# A minibinder against the AlpA transcriptional regulator

The surface covered by this binder ran from a helical patch, with an exposed tryptophan among small and basic residues, across short strands to a polar loop. It belonged to AlpA, a predicted DNA-binding transcriptional regulator from Nitrosomonadales.

Target sequence: MQLNIQTRTTTFLRLPKVREIAGGVASSTIWGWVKAGKFPKPIKLSENCTAWKAADVEAWAQDRIAASQDAEV

Starting binder, 83 residues: SEKEEKKAAKRAADKLEKFFEKNGLDEDSVIDYMGIALIYGMKKRARKQYKKVVKENGDPELVAEVKDILDKVEAAADDDDDD

Backbone model:
């Protein structure tokens, strides 16, 4: 499934878009996952602009989908 | 290295604090600041920033969002150098 690859909107995603891709979770959830090593770390595009590489978020999403099917519940 | 990443994170926090002083609290940047503080265990900075959000902005949604991150910061058993 080509969730975000076809959008061509950006190479980088800001937190609101990342939250949307992750199913609408809270900002604190995304940051908590990063701290736990369960979500890709963002990069600084400027002093007041933090973003994620879209490819990293997509890889995370695919891994989550695979893990859920392995769990069978 | 982890030590070098934490030093860079502290510098990024410093730059964001200066940015806020000159330009005001931008909601997206404040959330980023709190996230960095969570990742690197910067408890004192997170507490101070929360107080500023309450006093300077007061928007209930932003306050709640920042508080949610602060709660995770406080719950962590980090060896925060800022403490």
């Amino acid at each position: 499934m080509q969730l975000n690859i076809q959008t061509r909107t950006t190479t980088f995603l800001r937190l609101p878009k990342v939250r949307e891709i992750a199913g609408g979770v809270a900002s604190s959830t995304i940051w908590g996952w990063v701290k736990a090593g369960k979500f890709p770390k963002p990069i600084k595009l400027s002093e007041n602009c933090t973003a994620w590489k879209a490819a990293d978020v997509e890889a995370w999403a695919q891994d989550r989908i695979a893990a859920s099917q392995d769990a069978e519940v | 290295s982890e030590k070098e990443e934490k030093k860079a994170a502290k510098r990024a926090a410093d730059k964001l604090e200066k940015f806020f002083e000159k330009n005001g609290l931008d909601e997206d940047s404040v959330i980023d600041y709190m996230g960095i503080a969570l990742i690197y265990g910067m408890k004192k900075r997170a507490r101070k920033q929360y107080k500023k959000v309450v006093k300077e902005n007061g928007d209930p949604e932003l306050v709640a969002e920042v508080k949610d991150i602060l709660d995770k910061v406080e719950a962590a058993a980090d060896d925060d150098d800022d403490d």

All structures and changes in binding described here were computed, and none was measured.

Binder helix 1 lay along target K41, K44, E47 and N48. Helix 2 reached from target N48 and T50 to W31, V34 and K35, while helix 4 faced target R19, S27 and S28. Each trial made substitutions in the template, meaning the best design up to that point, and was compared with it.

## Helix 1 and the target's E47–N48 loop

Trial 1 made K15→Q/F19→W on the binder, and predicted affinity increased relative to the starting template. Binder F19 had rested against target N48, and the larger tryptophan covered E47 as well. Position 15 made only glancing contact before and after, while binder D32 gained a salt bridge to target R14. A broader ring plausibly covered the loop better, although the substitutions were not tested separately. Both were carried forward.

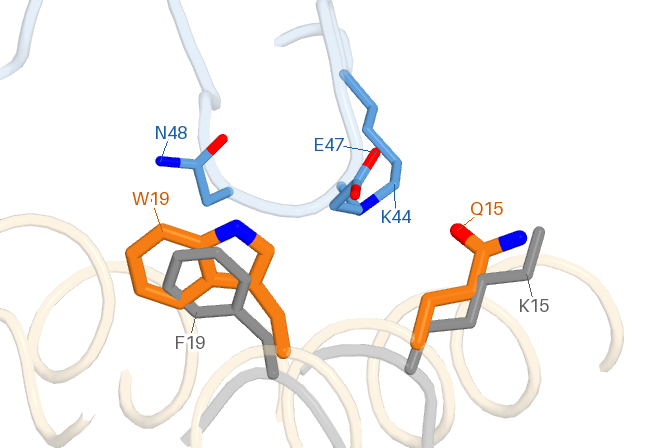
F19→W and K15→Q beside target K44, E47 and N48, with old side chains in gray, new ones in orange and target residues in blue. Throughout, dashed lines are the polar contacts of just the one model drawn; the text goes by what most predictions agree on, which may be fewer bonds.

In trial 2, the W19→R/L38→M variant was predicted to be a far worse binder than the template. Arginine kept the contact with target N48 but gave up E47. Methionine lay against target S28 and W31 instead of W31 and K35, retaining the backbone hydrogen bond to K35. Binder S29 also lost its hydrogen bond to the target N48 backbone, so either site could have contributed. The template was kept.

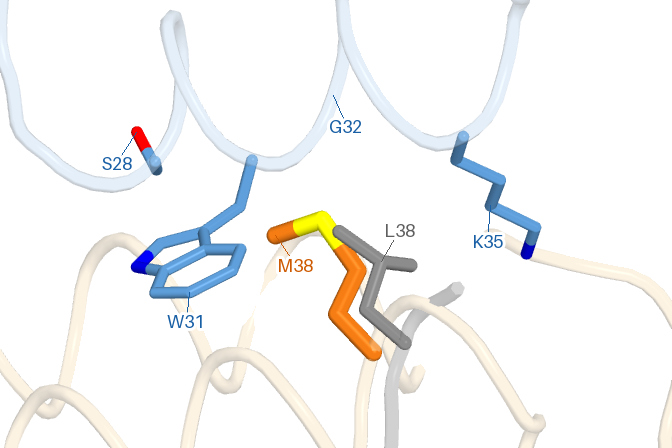
L38→M with target S28, W31, G32 and K35.

## Helices 2 and 4, from target T50 to S27

Against the template, the D32→E/E65→A variant of trial 3 lost heavily on predicted affinity. Binder D32 had paired with target R14 and hydrogen-bonded to the T50 backbone. Glutamate, one carbon longer, still bonded to target T50 but paired with K44 instead. Alanine at 65 gave up a salt bridge to target R19 and a hydrogen bond to S27. Leaving both target arginines without these acidic partners probably cost more than the new pairing returned.

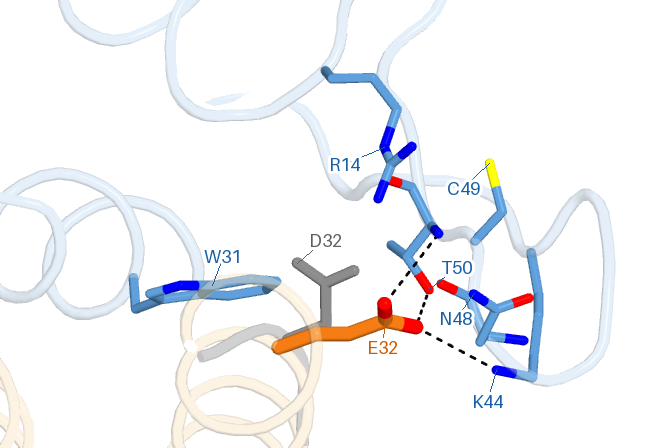
D32→E among target R14, W31, K44, N48 and T50.

Trial 4 introduced G35→A/I69→R, and computed affinity fell far below the template's. Binder G35 had grazed target W31, and I69 had sat against target S28. The variant could not be placed reliably on the target, so its contacts were unknown. An added methyl may have crowded the tryptophan, or a long cation may have suited this basic surface poorly.

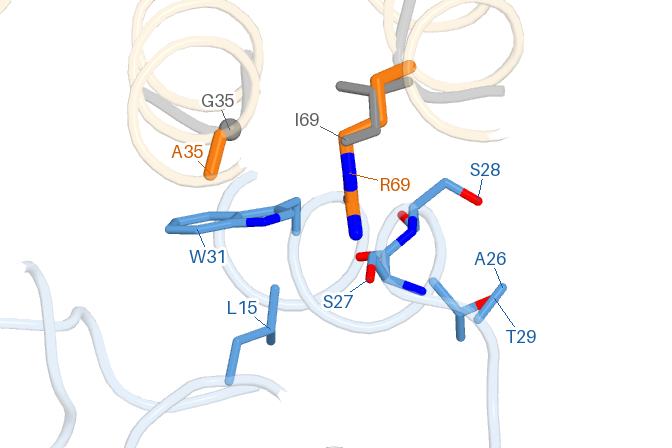
I69→R and G35→A, overlaid on the template's pose, near target S27, S28 and W31.

In trial 5, Q15→Y/I69→Q gave a much worse predicted binder than the template. Binder Q15 had only brushed target K44 and E47, whereas I69 had supplied a branched, nonpolar surface against target S28. No dependable bound arrangement emerged. This second setback involving I69 suggested that its packing mattered, though the bulky tyrosine could also have been responsible.

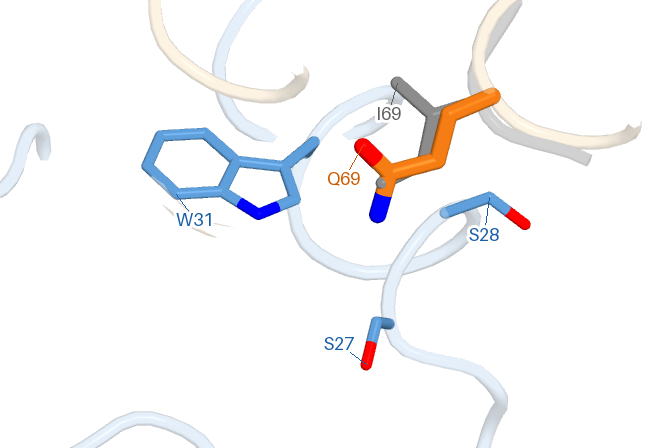
I69→Q beside target S27, S28 and W31.

The G35→M/A76→Q variant of trial 6 lost to the template by a wide margin on modelled affinity. Binder G35 and A76 had made light contact with target W31 and K35, respectively, and the variant's placement was uncertain. A glycine with little contact can still matter, because having no side chain lets a helix approach its partner closely.

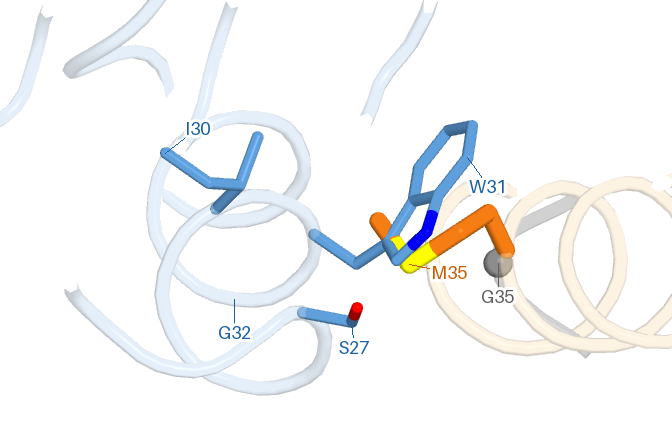
G35→M, overlaid on the template's pose, near target S27, I30, W31 and G32.

Trial 7 made G35→M/E65→S, and predicted affinity dropped steeply relative to the template. Again there was no trustworthy complex to inspect. Methionine may have collided with target W31, while the short, neutral serine could not have replaced the salt bridge from binder E65 to target R19.

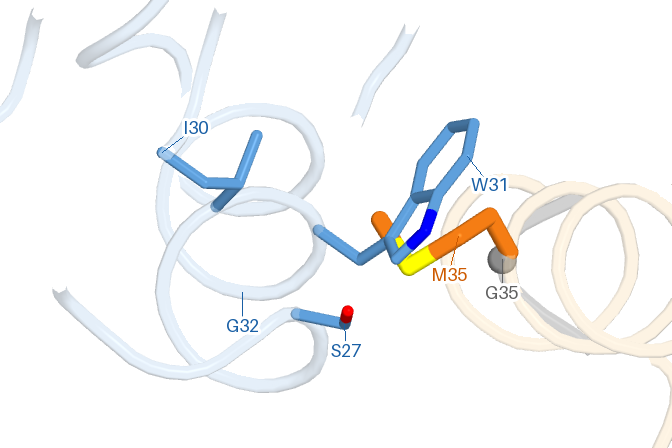
G35→M facing target S27, I30, W31 and G32, with this variant laid onto the template's pose.

## The flanks at target K44 and S28

In trial 8, the A12→P/K72→S variant was modelled as a worse binder than the template. Proline touched target K44 as alanine had, but serine scarcely reached target S28, against which binder K72 had lain. The salt bridge between binder E5 and target K41 also disappeared. Proline lacks the backbone NH used in helical hydrogen bonding, so it may have disturbed helix 1.

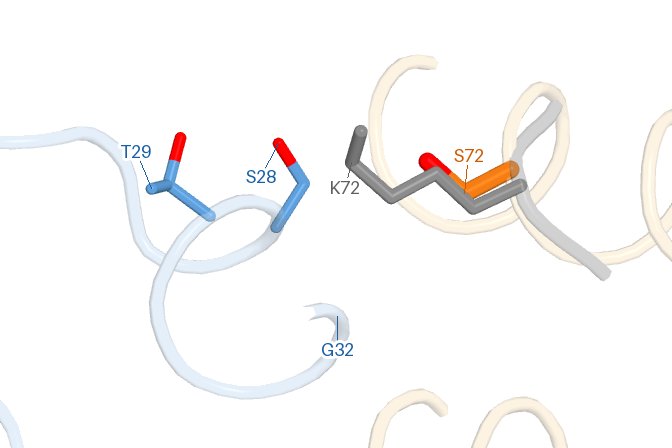
K72→S with target S28, T29 and G32.

## The target's basic residues R14, R19 and K35

Against the template, D32→Q/E65→S in trial 9 lost badly on computed affinity. The substitutions removed the binder carboxylates that had paired with target R14 and R19, and no reliable binding mode was found. Glutamine and serine can form hydrogen bonds but carry no charge, which suggested that polarity alone was insufficient at one or both sites.

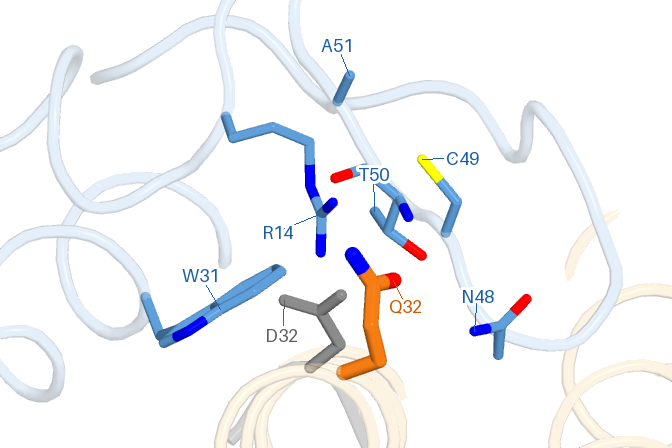
D32→Q, overlaid on the template's pose, near target R14, W31, N48 and T50.

Trial 10 introduced L38→A/E65→A, and expected affinity decreased greatly relative to the template. Binder A38 kept the backbone hydrogen bond to target K35 but lost leucine's packing against W31 and K35. Binder A65 no longer engaged target R19 or S27. A new hydrogen bond from binder Q15 to target K44 apparently did not compensate.

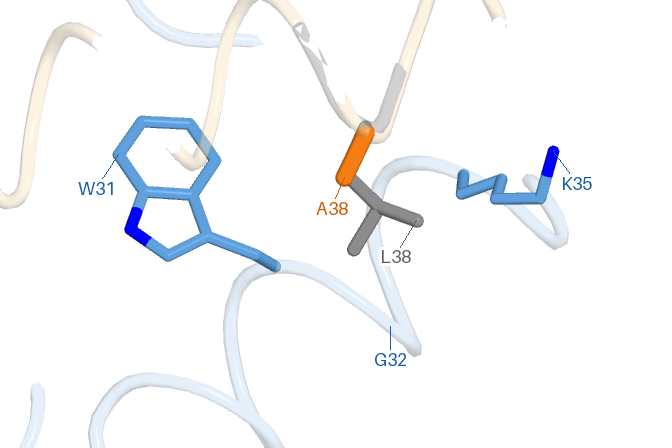
L38→A beside target W31, G32 and K35.

## Helix 1 and the target's W31–K35 patch

In trial 11, the D14→E/Q15→K variant was predicted to be about as good a binder as the template. Neither acid at binder position 14 held a lasting contact, and the restored lysine lay against target E47. Reverting position 15 at no evident cost hinted that the tryptophan had mattered more in trial 1. The template remained unchanged.

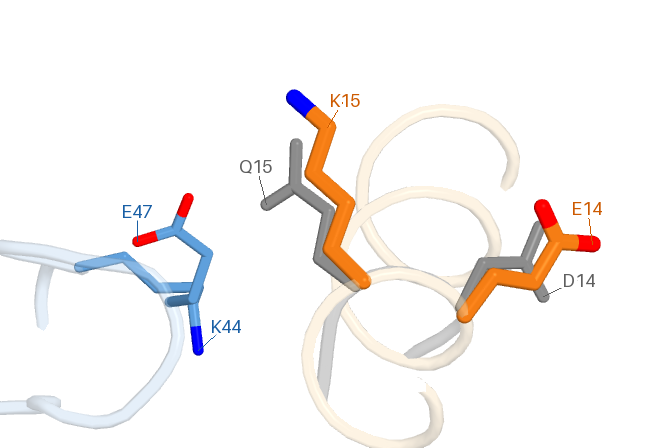
Q15→K and D14→E with target K44 and E47.

Against the template, the D14→I/L38→F variant of trial 12 won on predicted affinity. Phenylalanine kept leucine's contacts with target W31 and K35 and added G32, where the absence of a side chain leaves room for a flat ring. Hydrogen bonds formed from the binder I39 backbone to target K35 and from binder K72 to target S28, and binder D78 gained a salt bridge to target K35. Position 14 still made no steady contact, so the ring was the likelier cause, though it was not isolated. Both substitutions entered the template.

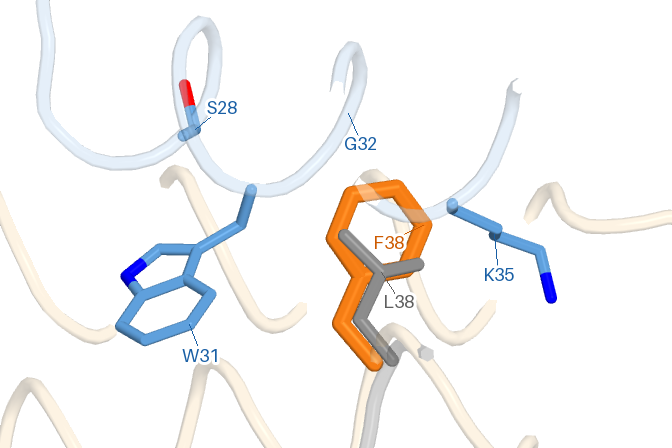
L38→F with target S28, W31, G32 and K35.

Trial 13 made F38→K/I39→L, and modelled affinity fell sharply relative to the new template. Binder F38 and I39 had together covered target W31, G32, V34 and K35, whereas the variant found no convincing position. Lysine may have been repelled by target K35, and leucine's different branching may have fitted the patch less well.

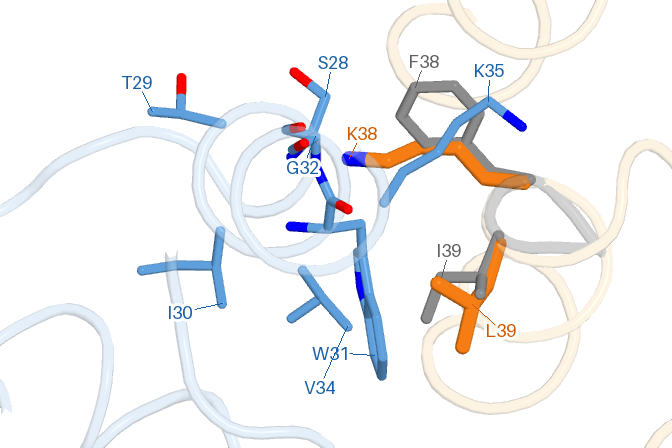
I39→L and F38→K, overlaid on the template's pose, near target W31, G32, V34 and K35.

## The target's strands and loop around N48

In trial 14, S29→Q/D32→K yielded a far worse predicted binder than the template. Binder S29 and D32 had hydrogen-bonded to the target backbone at N48 and T50, and their replacements could not be located with confidence. Longer side chains probably fitted this close approach poorly, and lysine reversed the charge facing target R14.

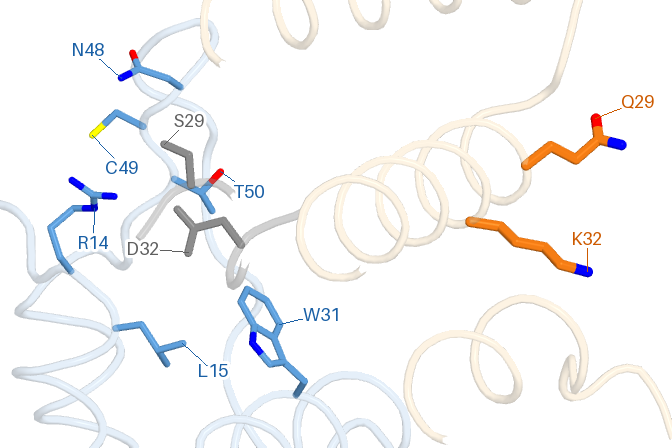
D32→K and S29→Q, overlaid on the template's pose, near target R14, N48, C49 and T50.

The Q15→D/D32→Q variant of trial 15 lost heavily to the template on expected affinity. Binder Q15 had merely skimmed target K44, while D32 had held the salt bridge to target R14. The new complex was too uncertain to interpret, but the result matched every other trial that replaced D32.

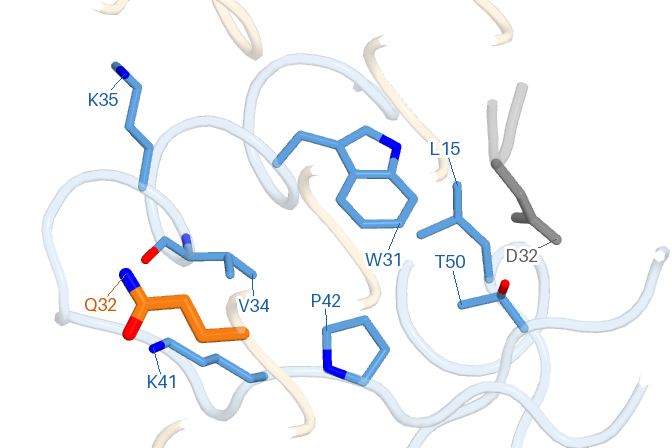
D32→Q, overlaid on the template's pose, with target L15, W31, P42 and T50.

Trial 16 introduced A12→K/W19→Y, and computed affinity decreased greatly relative to the template. Both positions kept their packing, tyrosine added a hydrogen bond to target N48, and binder I39 gained packing against target K35. The contacts did not explain the loss, although placing a lysine against target K44 might have caused repulsion.

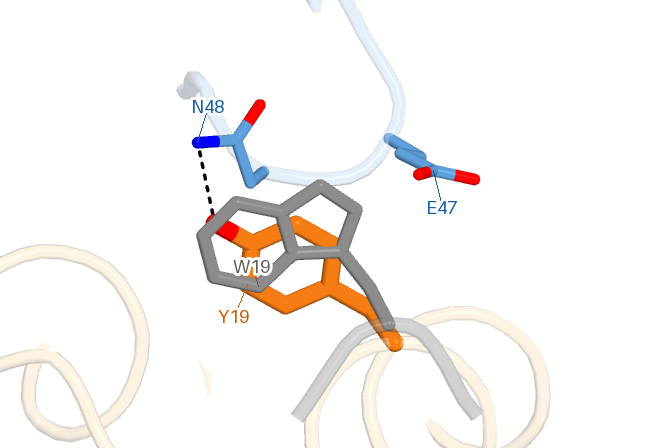
W19→Y beside target E47 and N48.

In trial 17, the L16→F/D68→A variant was predicted to be a better binder than the template. Binder F16 stayed against target N48 and added a backbone-to-backbone hydrogen bond with E47. Binder S29 gained a further hydrogen bond to target N48, while binder Q15 and I36 settled against target K44 and W31, respectively. Binder positions 68 and 72 both lost hydrogen bonds to target S28, so a closer fit elsewhere seemingly outweighed them. The substitutions were carried forward together.

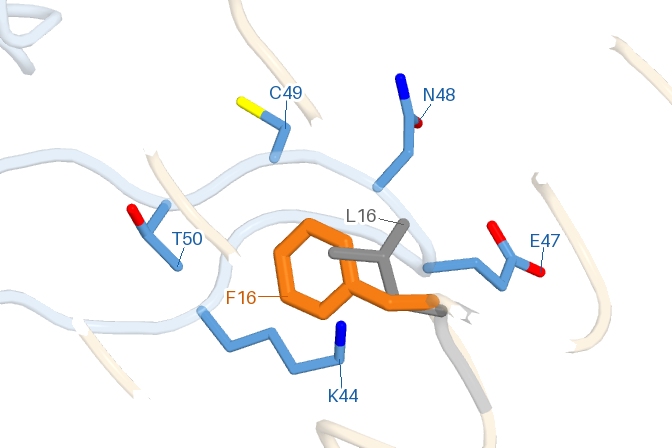
L16→F with target K44, E47, N48, C49 and T50.

## Helix 2 and its neighbors around target W31

Against the template, I31→V/G41→F in trial 18 lost by a large margin on modelled affinity. Binder I31 had lightly touched target L15, S27 and W31, and binder G41 had grazed target K35. The variant had no well-defined placement. Loop glycines often adopt backbone angles that other residues resist, and trimming isoleucine could have loosened the packing, but neither explanation was tested alone.

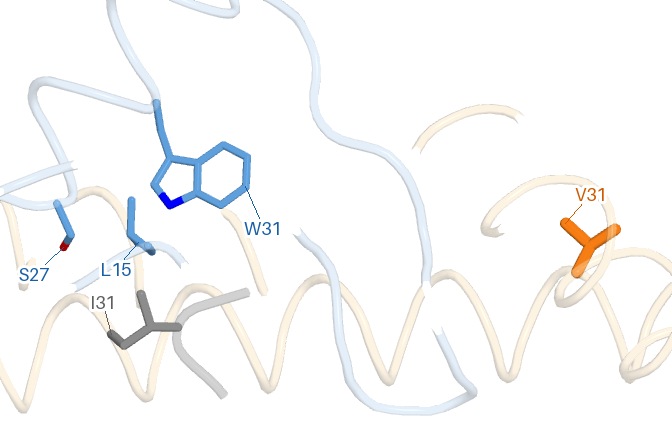
I31→V, overlaid on the template's pose, near target L15, S27 and W31.

Trial 19 made W19→R/F38→L, and predicted affinity fell far below the template's. The binder's new arginine formed a salt bridge with target E47 and hydrogen bonds to the loop. However, binder Q15 and F16 lost their packing on target K44 and N48, and binder S29 lost its bond to the N48 backbone. Leucine gave up target G32 and the backbone hydrogen bond to K35. The added polar contacts apparently could not offset a poorer fit, and the template was retained.

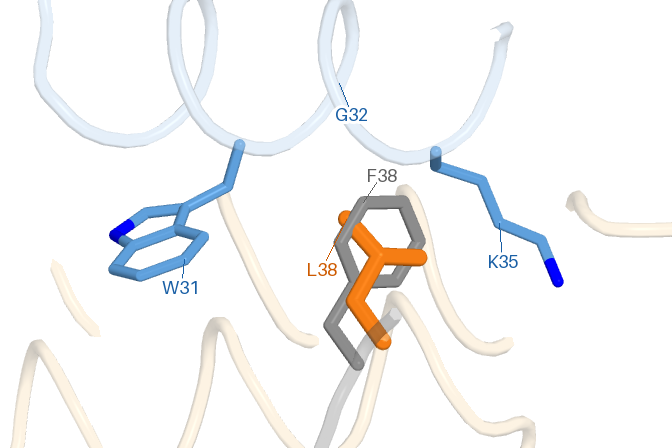
F38→L beside target W31, G32 and K35.

## The whole interface

The best design came from trial 17 and was predicted to bind far better than the start. It carried D14→I/K15→Q/L16→F/F19→W/L38→F/D68→A.

Final sequence: SEKEEKKAAKRAAIQFEKWFEKNGLDEDSVIDYMGIAFIYGMKKRARKQYKKVVKENGDPELVAEVKAILDKVEAAADDDDDD

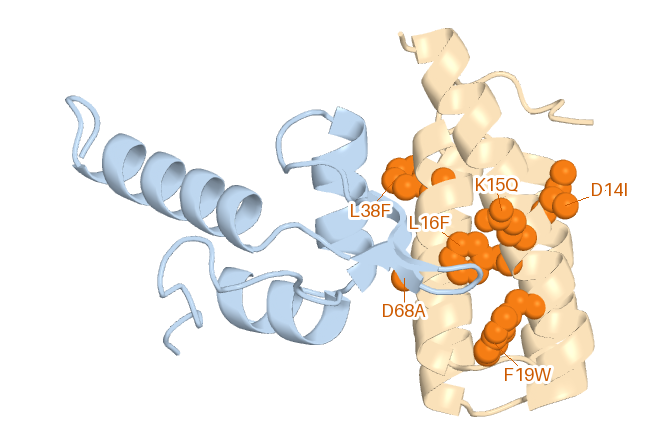
The final complex, with the target in pale blue, the binder in pale orange and side chains that differ from the start as orange spheres.

Because substitutions came in pairs, preferences at single positions remained inferences. The predictions favored aromatic binder residues at both ends of the site, with F16 and W19 on the target's E47–N48 loop and F38 over target W31, G32 and K35. Binder I36, I39 and I69 completed the nonpolar cover around target W31.

They also favored acids facing the target's basic residues, chiefly binder D32 for target R14 and binder E65 for target R19, with binder E5 and D78 meeting target K41 and K35. Short polar side chains at binder positions 29 and 32 suited the exposed target backbone, while positions 14 and 15 tolerated some variation.

The predictions disfavored variants that replaced binder D32, E65 or I69, added side chains at G35 or G41, put proline in helix 1, or introduced positive charge at positions 12, 19, 32, 38 or 69.